# Interface mutations in a minibinder against a Paenibacillus histone acetyltransferase

A histidine on a target helix, followed a turn later by an arginine and a phenylalanine, marked the site addressed by a 93-residue minibinder. The target was a histone acetyltransferase from Paenibacillus, and the sequence used may represent one domain of it.

Target sequence: MKERNVREIRVTDYHDIYLLNQDFNPNLYLFSEEKVKEKIEIITKKTKDMIFVCEENNEVIGYIHGSPYELLFSESLVNVLGFVVKERYRNQGVGSMLIERLEQWGKSHGFSGIKLLSHPSRIHAHRFYEQRGYMFTKDQKNFIKKFK

Starting binder sequence: SLSDEEAAATLKELAKMSVEELAAFVRRVLEQNGGDEKAAMAYFKRVGGDSEQFEAVDAELTRLDQKKIRDGSLTPEEQAQNDFLFIAWAASQ

Predicted structure:
């Protein structure tokens, strides 16, 4: 009997997504459950983004979020905006299941590839991506200006 | 390649290993495959792994990542441990 399944996100996943976000990023202010629910509704109803979740026994244990990335001067890519696996389910193939599903979706929808960012300190993760055919292109500084 | 029975027996032995013992075992598998990392990785993918053990492996790889950032390089011994543990870790992803 299989215990794990990758599927599209549902609005009813908001509680599990909220918990996953806390598990992955405990040092940052994170949205409340209600805000997470609102974000899922916005993303699924008002964008062309795709979020796949990995489910085991009706629990969401990981997700990957891809967004169409269009530039006036290059081919279409899927931009990975989030890629989270619950700590106790890491190193069990869940990450590969999620990214392979997004790659499959990108190919079937006419995208030319995947774009992702990884923290510069995650060296063995960089090696993993390179072995899967991802090419390092460049480092970039990330700037944000918040409006009042 | 390994039968299902051989893979299951190997997994039972692997699950008992410390991080250091696993690195040494990966070294032996790599040597048995003529230094071919892809062949060694396929071996570990075939065998599988213990999730709690691989949490410890990931933690050690993270420690080595931080050391490389801080120091600019690893010692030859640290680099070897890093390379061997990466093979098993990557197969578990």
């Amino acid at each position: 009997m299989k215990e794990r399944n990758v599927r599209e996100i549902r609005v009813t996943d908001y509680h599990d997504i909220y918990l996953l976000n806390q598990d992955f990023n405990p040092n940052l202010y994170l949205f409340s459950e209600e805000k997470v629910k609102e974000k899922i509704e916005i993303i699924t109803k008002k964008t062309k983004d795709m979020i796949f979740v990995c489910e085991e026994n009706n629990e969401v244990i990981g997700y990957i979020h891809g967004s169409p990335y269009e530039l006036l001067f290059s081919e279409s890519l899927v931009n990975v905006l989030g890629f989270v696996v619950k700590e106790r389910y890491r190193n069990q193939g869940v990450g590969s299941m999620l990214i392979e599903r997004l790659e499959q979706w990108g190919k079937s929808h006419g995208f030319s590839g995947i774009k992702l960012l990884s923290h510069p300190s995650r060296i063995h993760a960089h090696r993993f991506y390179e072995q899967r055919g991802y090419m390092f292109t460049k480092d970039q500084k990330n700037f944000i200006k918040k409006f009042k | 390649s390994l039968s299902d029975e051989e893979a299951a027996a190997t997994l039972k032995e692997l699950a008992k290993m410390s991080v250091e013992e696993l690195a040494a075992f990966v070294r032996r598998v790599l040597e048995q495959n003529g230094g071919d990392e892809k062949a060694a990785m396929a071996y570990f993918k075939r065998v599988g792994g213990d999730s709690e053990q691989f949490e410890a492996v990931d933690a050690e790889l993270t420690r080595l990542d931080q050391k490389k950032i801080r120091d600019g390089s690893l010692t030859p011994e640290e680099q070897a441990q890093n390379d061997f543990l990466f093979i098993a870790w990557a197969a578990s992803q």

All structures, and all judgments of whether a mutation helped, harmed or left binding unchanged, were computed rather than measured.

In the starting model, binder helices 4 and 5 met around that histidine, target His124. Helix 5 also lay against target Arg127, Phe128 and Gln131, helix 3 reached Arg127, and the binder's C-terminus ran along the target loop containing Asn91, Gln92 and Gly93. Each candidate was made from the running best and compared with it.

## 1. Asp58Leu

Asp58Leu was predicted to weaken binding greatly and was not kept. The aspartate, on binder helix 4, had formed a hydrogen bond with target His124. Leucine is of similar size but has no polar group to offer the imidazole ring, which plausibly accounted for the loss. The candidate could not be placed reliably on the target, so its own contacts were unknown.

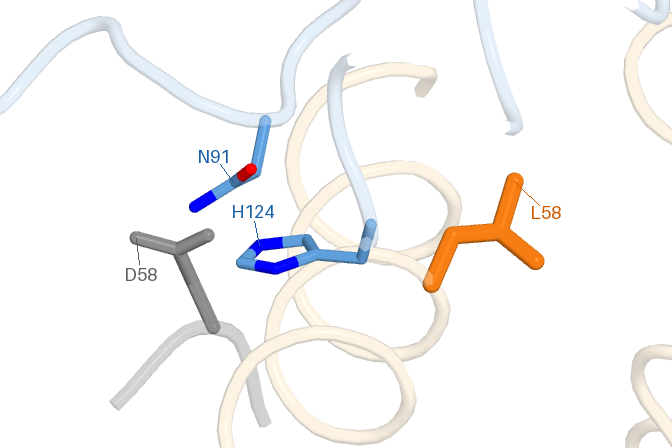
Asp58Leu is overlaid on the earlier design's pose near target Asn91 and His124, with the old side chain in gray, the new one in orange and target residues in blue. Only one of the repeated predictions is pictured each time, with dashes for its possible hydrogen bonds; only those that persist from model to model count as bonds in the text.

## 2. Glu37Tyr

Glu37Tyr was predicted to be roughly neutral, and the starting design remained the running best. On binder helix 3, the glutamate had formed a salt bridge with target Arg127. The tyrosine instead rested against target Gln131 and hydrogen-bonded to it, so the new interactions may have about repaid the loss of the charge pair.

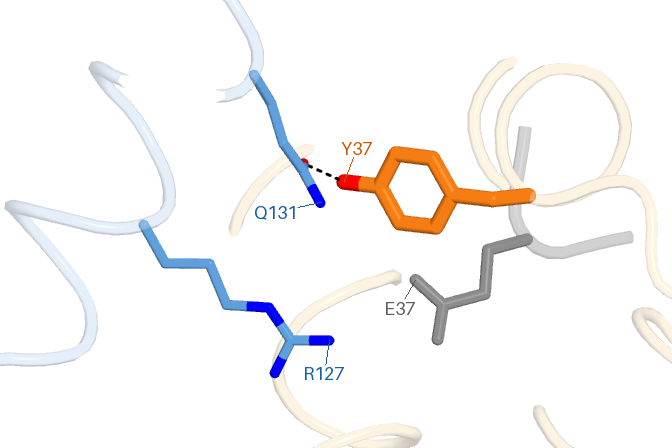
Glu37Tyr is shown with target Arg127 and Gln131.

## 3. Asn82Ser

Computed binding was essentially unchanged by Asn82Ser, which was not carried forward. Asparagine and serine at this helix 5 position each only grazed target Arg127. Shortening a polar side chain so peripheral to the interface apparently left little to gain or lose.

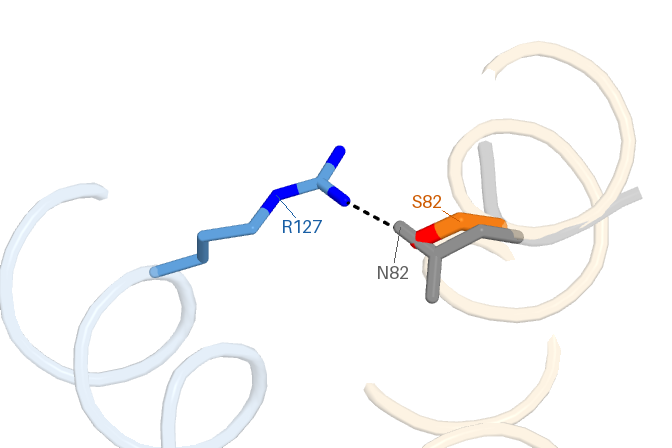
Asn82Ser is shown beside target Arg127.

## 4. Phe86Glu

With Phe86Glu, computed binding went down sharply, and phenylalanine was retained. Its ring had projected from binder helix 5 onto target His124, Arg127, Phe128 and Gln131, whereas the glutamate candidate gave no dependable model of the complex. Although Arg127 offered a positive charge nearby, losing the broad aromatic surface and partly burying a carboxylate probably outweighed any attraction.

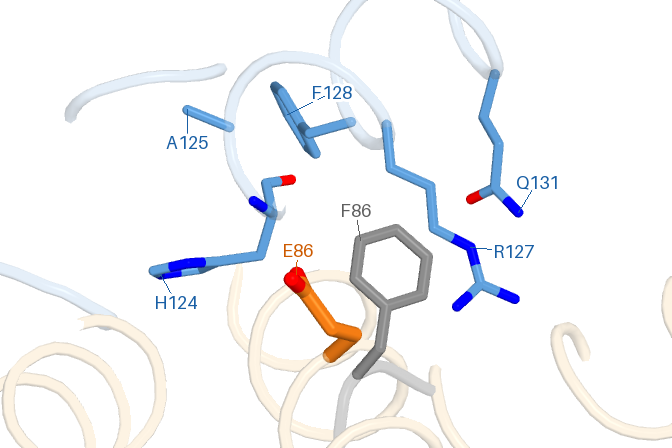
Phe86Glu is overlaid on the earlier design's pose, with target His124, Ala125, Arg127, Phe128 and Gln131.

## 5. Leu61Phe

The Leu61Phe candidate was a poorer predicted binder and was set aside. Leu61, on binder helix 4, had made nonpolar contact with target His124. With phenylalanine, the placement of the binder became uncertain. The larger, more rigid ring may have fitted badly between binder Asp58 and Asp65, which both hydrogen-bonded to the same histidine.

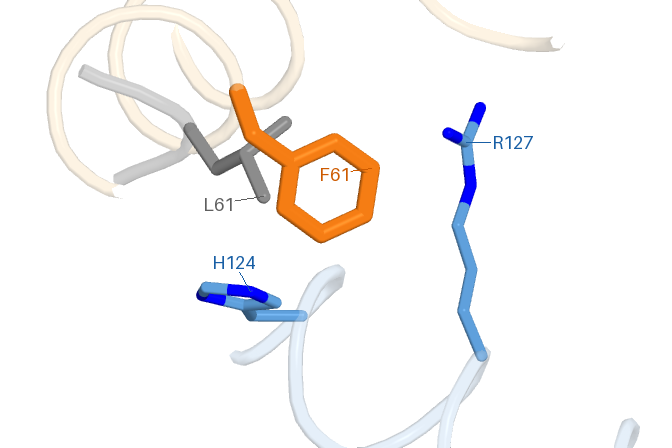
Leu61Phe is shown with target His124 and Arg127.

## 6. Phe54Asn

Phe54Asn was predicted to strengthen binding, and this candidate became the running best. The phenylalanine, on binder helix 4, had leaned on target Asn91 and hydrogen-bonded to it through the binder's main chain. The asparagine used its side chain to bond to the backbone of Asn91. Elsewhere, binder Asp58 came to rest against Asn91, while binder Ser92 ceased to do so. A compact amide seemed to suit this polar loop better than an aromatic ring.

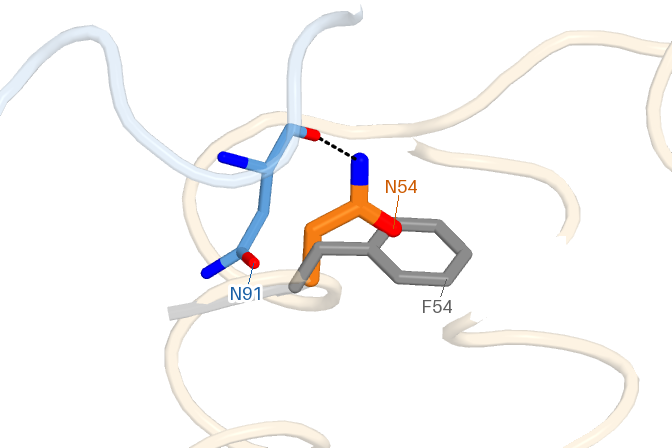
Phe54Asn is shown beside target Asn91.

## 7. Asn54Tyr

Asn54Tyr was inferior by the score, so asparagine stayed. The tyrosine lay against target Asn91 but lost the hydrogen bond to its backbone, and the neighboring contact with Asn91 passed back from binder Asp58 to Ser92. Both aromatic residues had now ranked below asparagine, suggesting that a short polar link mattered more here than contact area. The tyrosine hydroxyl was probably too far from the binder's main chain to stand in for the amide.

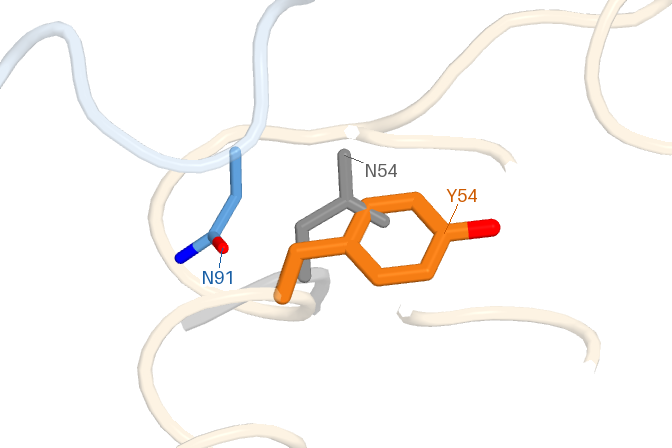
Asn54Tyr is shown beside target Asn91.

## 8. Met41Gln

Computed binding went up with Met41Gln, which joined Phe54Asn in the running best. The methionine, on binder helix 3, had made only glancing contact with target Gln131, whereas the glutamine formed a hydrogen bond with it. Glutamine has about the reach of methionine but ends in an amide that can both donate and accept, and this likely made a marginal contact useful.

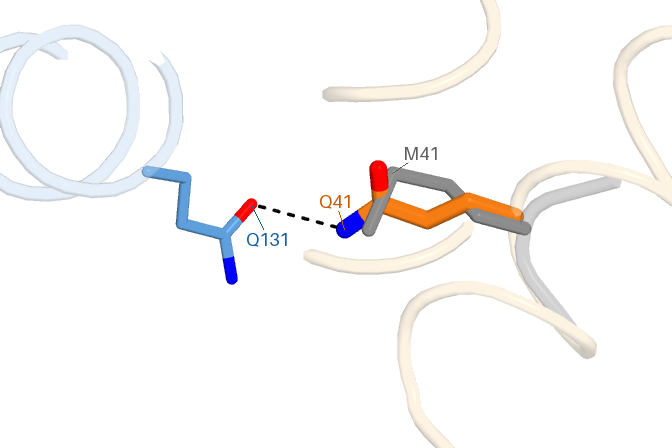
Met41Gln is shown with target Gln131.

## 9. Ser51Pro

Ser51Pro made no appreciable difference to predicted binding and was not adopted. In the running best, this helix 4 serine merely brushed target Gln92, and proline did the same. Proline often disrupts helices but is usually tolerated near their beginning, which may have applied here.

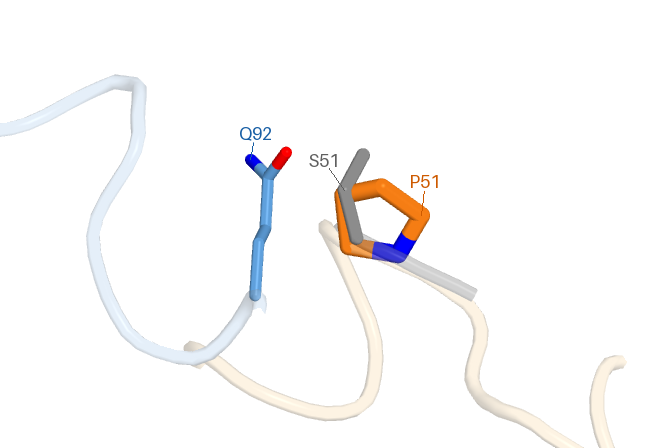
Ser51Pro is shown beside target Gln92.

## 10. Glu37Asn + Ile69Leu

Glu37Asn + Ile69Leu was predicted to be strongly deleterious, and neither mutation was kept. Binder Glu37 had by now been hydrogen-bonding to target Gln131 as well as pairing with Arg127, and the shorter, neutral asparagine held no lasting contact with the target. On helix 4, Leu69 covered target Ser121 and Ile123 as isoleucine had. Binder Glu55 also no longer lay close to the like charge of target Glu87.

The lost interactions at position 37 offered the most visible explanation, since asparagine, unlike the earlier tyrosine, supplied nothing in return. However, neither mutation was tested alone, and the altered branching at position 69 could have contributed.

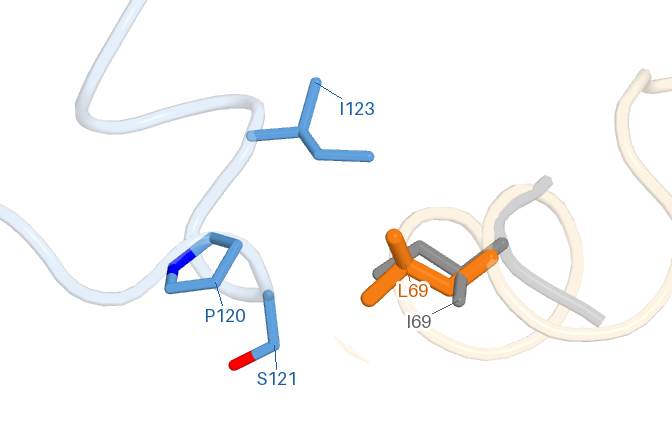
Ile69Leu is shown with target Pro120, Ser121 and Ile123.

## 11. Asp65Glu

Asp65Glu gave a much poorer predicted binder, leaving the running best unchanged. The aspartate, on binder helix 4, had nestled against target Ile123 and His124, hydrogen-bonding to the backbone of both and to the histidine side chain. Glutamate preserved most of this but lost the bond to the Ile123 backbone. Binder Lys68 also lost contact with Ile123, while binder Asp58 and Gln93 gained contacts with target Asn91.

Backbone NH groups at the start of a helix favor a precisely placed carboxylate. The extra methylene probably disturbed that geometry, even though the charge was conserved.

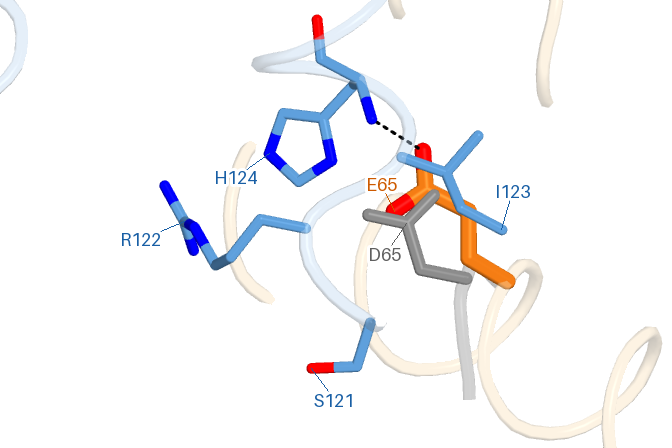
Asp65Glu is shown with target Ser121, Arg122, Ile123 and His124.

## 12. Glu55Arg + Phe86Tyr

Glu55Arg + Phe86Tyr was superior by the score, and both mutations entered the running best. On binder helix 4, Glu55 had sat near the negative charge of target Glu87. Arginine removed that pairing and only skimmed target Asn91. On helix 5, Tyr86 maintained the ring contacts with target His124, Arg127, Phe128 and Gln131, and added hydrogen bonds to Gln131 and the backbone of Phe128.

Relief of charge repulsion and a well-placed hydroxyl were both plausible sources of the gain, but their shares could not be separated.

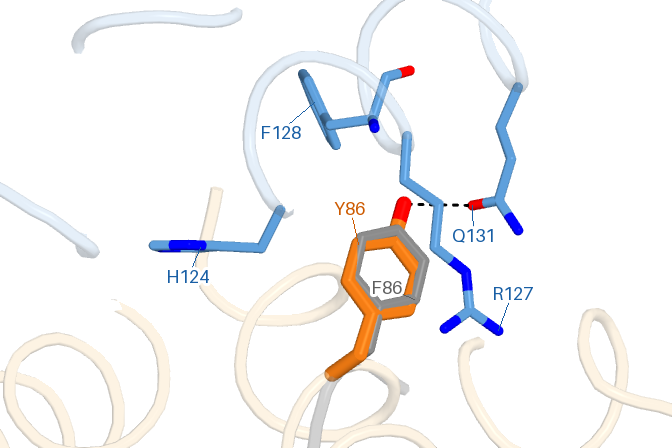
Phe86Tyr is shown with target His124, Arg127, Phe128 and Gln131.

## 13. Asn54Tyr + Tyr86Phe

Asn54Tyr + Tyr86Phe was predicted to weaken binding and was discarded. Binder position 54 again exchanged its hydrogen bond to the target Asn91 backbone for simple packing. Phe86 occupied the same patch as tyrosine but lacked the hydroxyl's bonds to target Phe128 and Gln131. A main-chain hydrogen bond appeared between binder Gln93 and target Ser96, evidently without compensating. Because Asn54Tyr had already been unfavorable alone, this result did not establish the value of the hydroxyl at position 86.

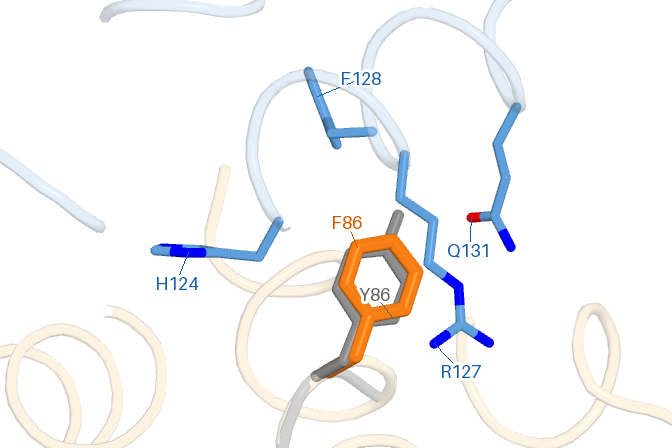
Tyr86Phe is shown with target His124, Arg127, Phe128 and Gln131.

## 14. Tyr86His

Computed binding went down steeply with Tyr86His, and tyrosine was retained. The histidine still lay against target His124, Arg127 and Phe128 and hydrogen-bonded to Gln131, but it lost the packing against Gln131 and the bond to the Phe128 backbone. Binder Gln93 again gained a main-chain bond with target Ser96.

Phenylalanine had also lacked the bond to Phe128, so that loss was unlikely to be the whole cause. More probably, the smaller, more polar imidazole covered this patch less well than a six-membered ring.

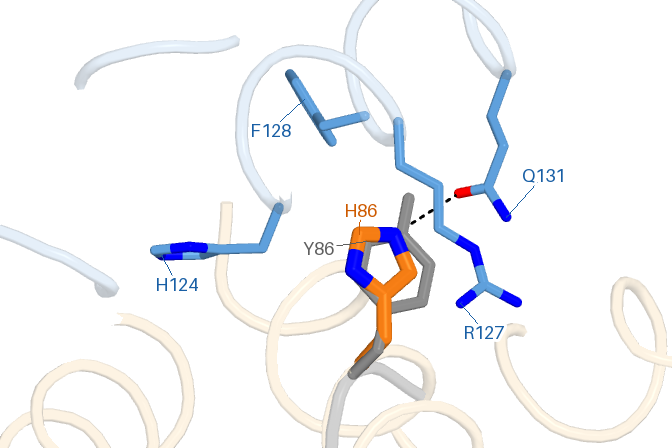
Tyr86His is shown with target His124, Arg127, Phe128 and Gln131.

## 15. Asp65Asn

Asp65Asn was predicted to be highly deleterious and was not kept. No trustworthy pose emerged to show what became of the aspartate's hydrogen bonds to target Ile123 and His124. Asparagine preserves length but removes the charge and replaces an acceptor oxygen with a donor group. Together with Asp65Glu, this suggested that the position needed both the charge and the short reach of aspartate.

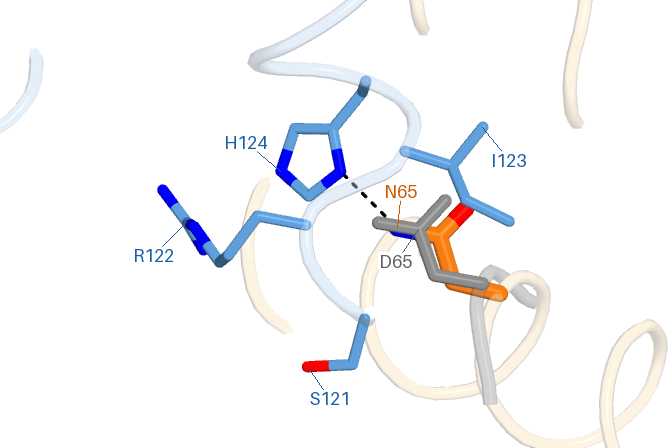
Asp65Asn is shown with target Ser121, Arg122, Ile123 and His124.

## The best design and the preferences of the site

Candidate 12 was the best overall, carrying Met41Gln + Phe54Asn + Glu55Arg + Phe86Tyr. It was a far better predicted binder than the starting design, and its interface was modelled with confidence.

Final binder sequence: SLSDEEAAATLKELAKMSVEELAAFVRRVLEQNGGDEKAAQAYFKRVGGDSEQNRAVDAELTRLDQKKIRDGSLTPEEQAQNDFLYIAWAASQ

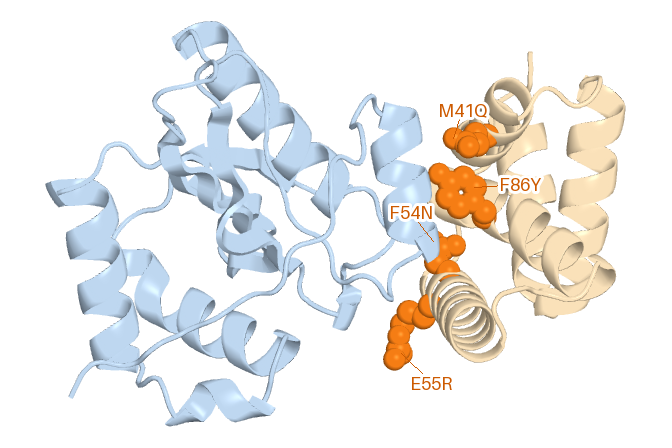
The final complex is shown with the target in pale blue, the binder in pale orange and side chains that differ from the start as orange spheres.

The predictions favored a closely fitted set of binder residues around target His124: aspartates at 58 and 65 for hydrogen bonding, leucine at 61, and a six-membered aromatic ring at 86, which was tyrosine in the best design. Toward the edges they favored amides, with Asn54 reaching the backbone of target Asn91 and Gln41 reaching target Gln131. Binder Glu37 and Asp83 paired with target Arg127, although tyrosine served about equally at 37. Binder Lys68 and Ile69 covered target Ile123, Trp89 lay on target His124 and Phe128, and Ser92 and Gln93 bonded to the Asn91 loop, but none of these was varied alone.

The predictions disfavored changing the length or charge of binder Asp65, and placing leucine at 58, phenylalanine at 61, aromatic rings at 54, or glutamate or histidine at 86. Less certainly, because the evidence came from paired mutations, they favored keeping a side chain at 37 long enough to reach the target and avoiding a negative charge at 55, near target Glu87.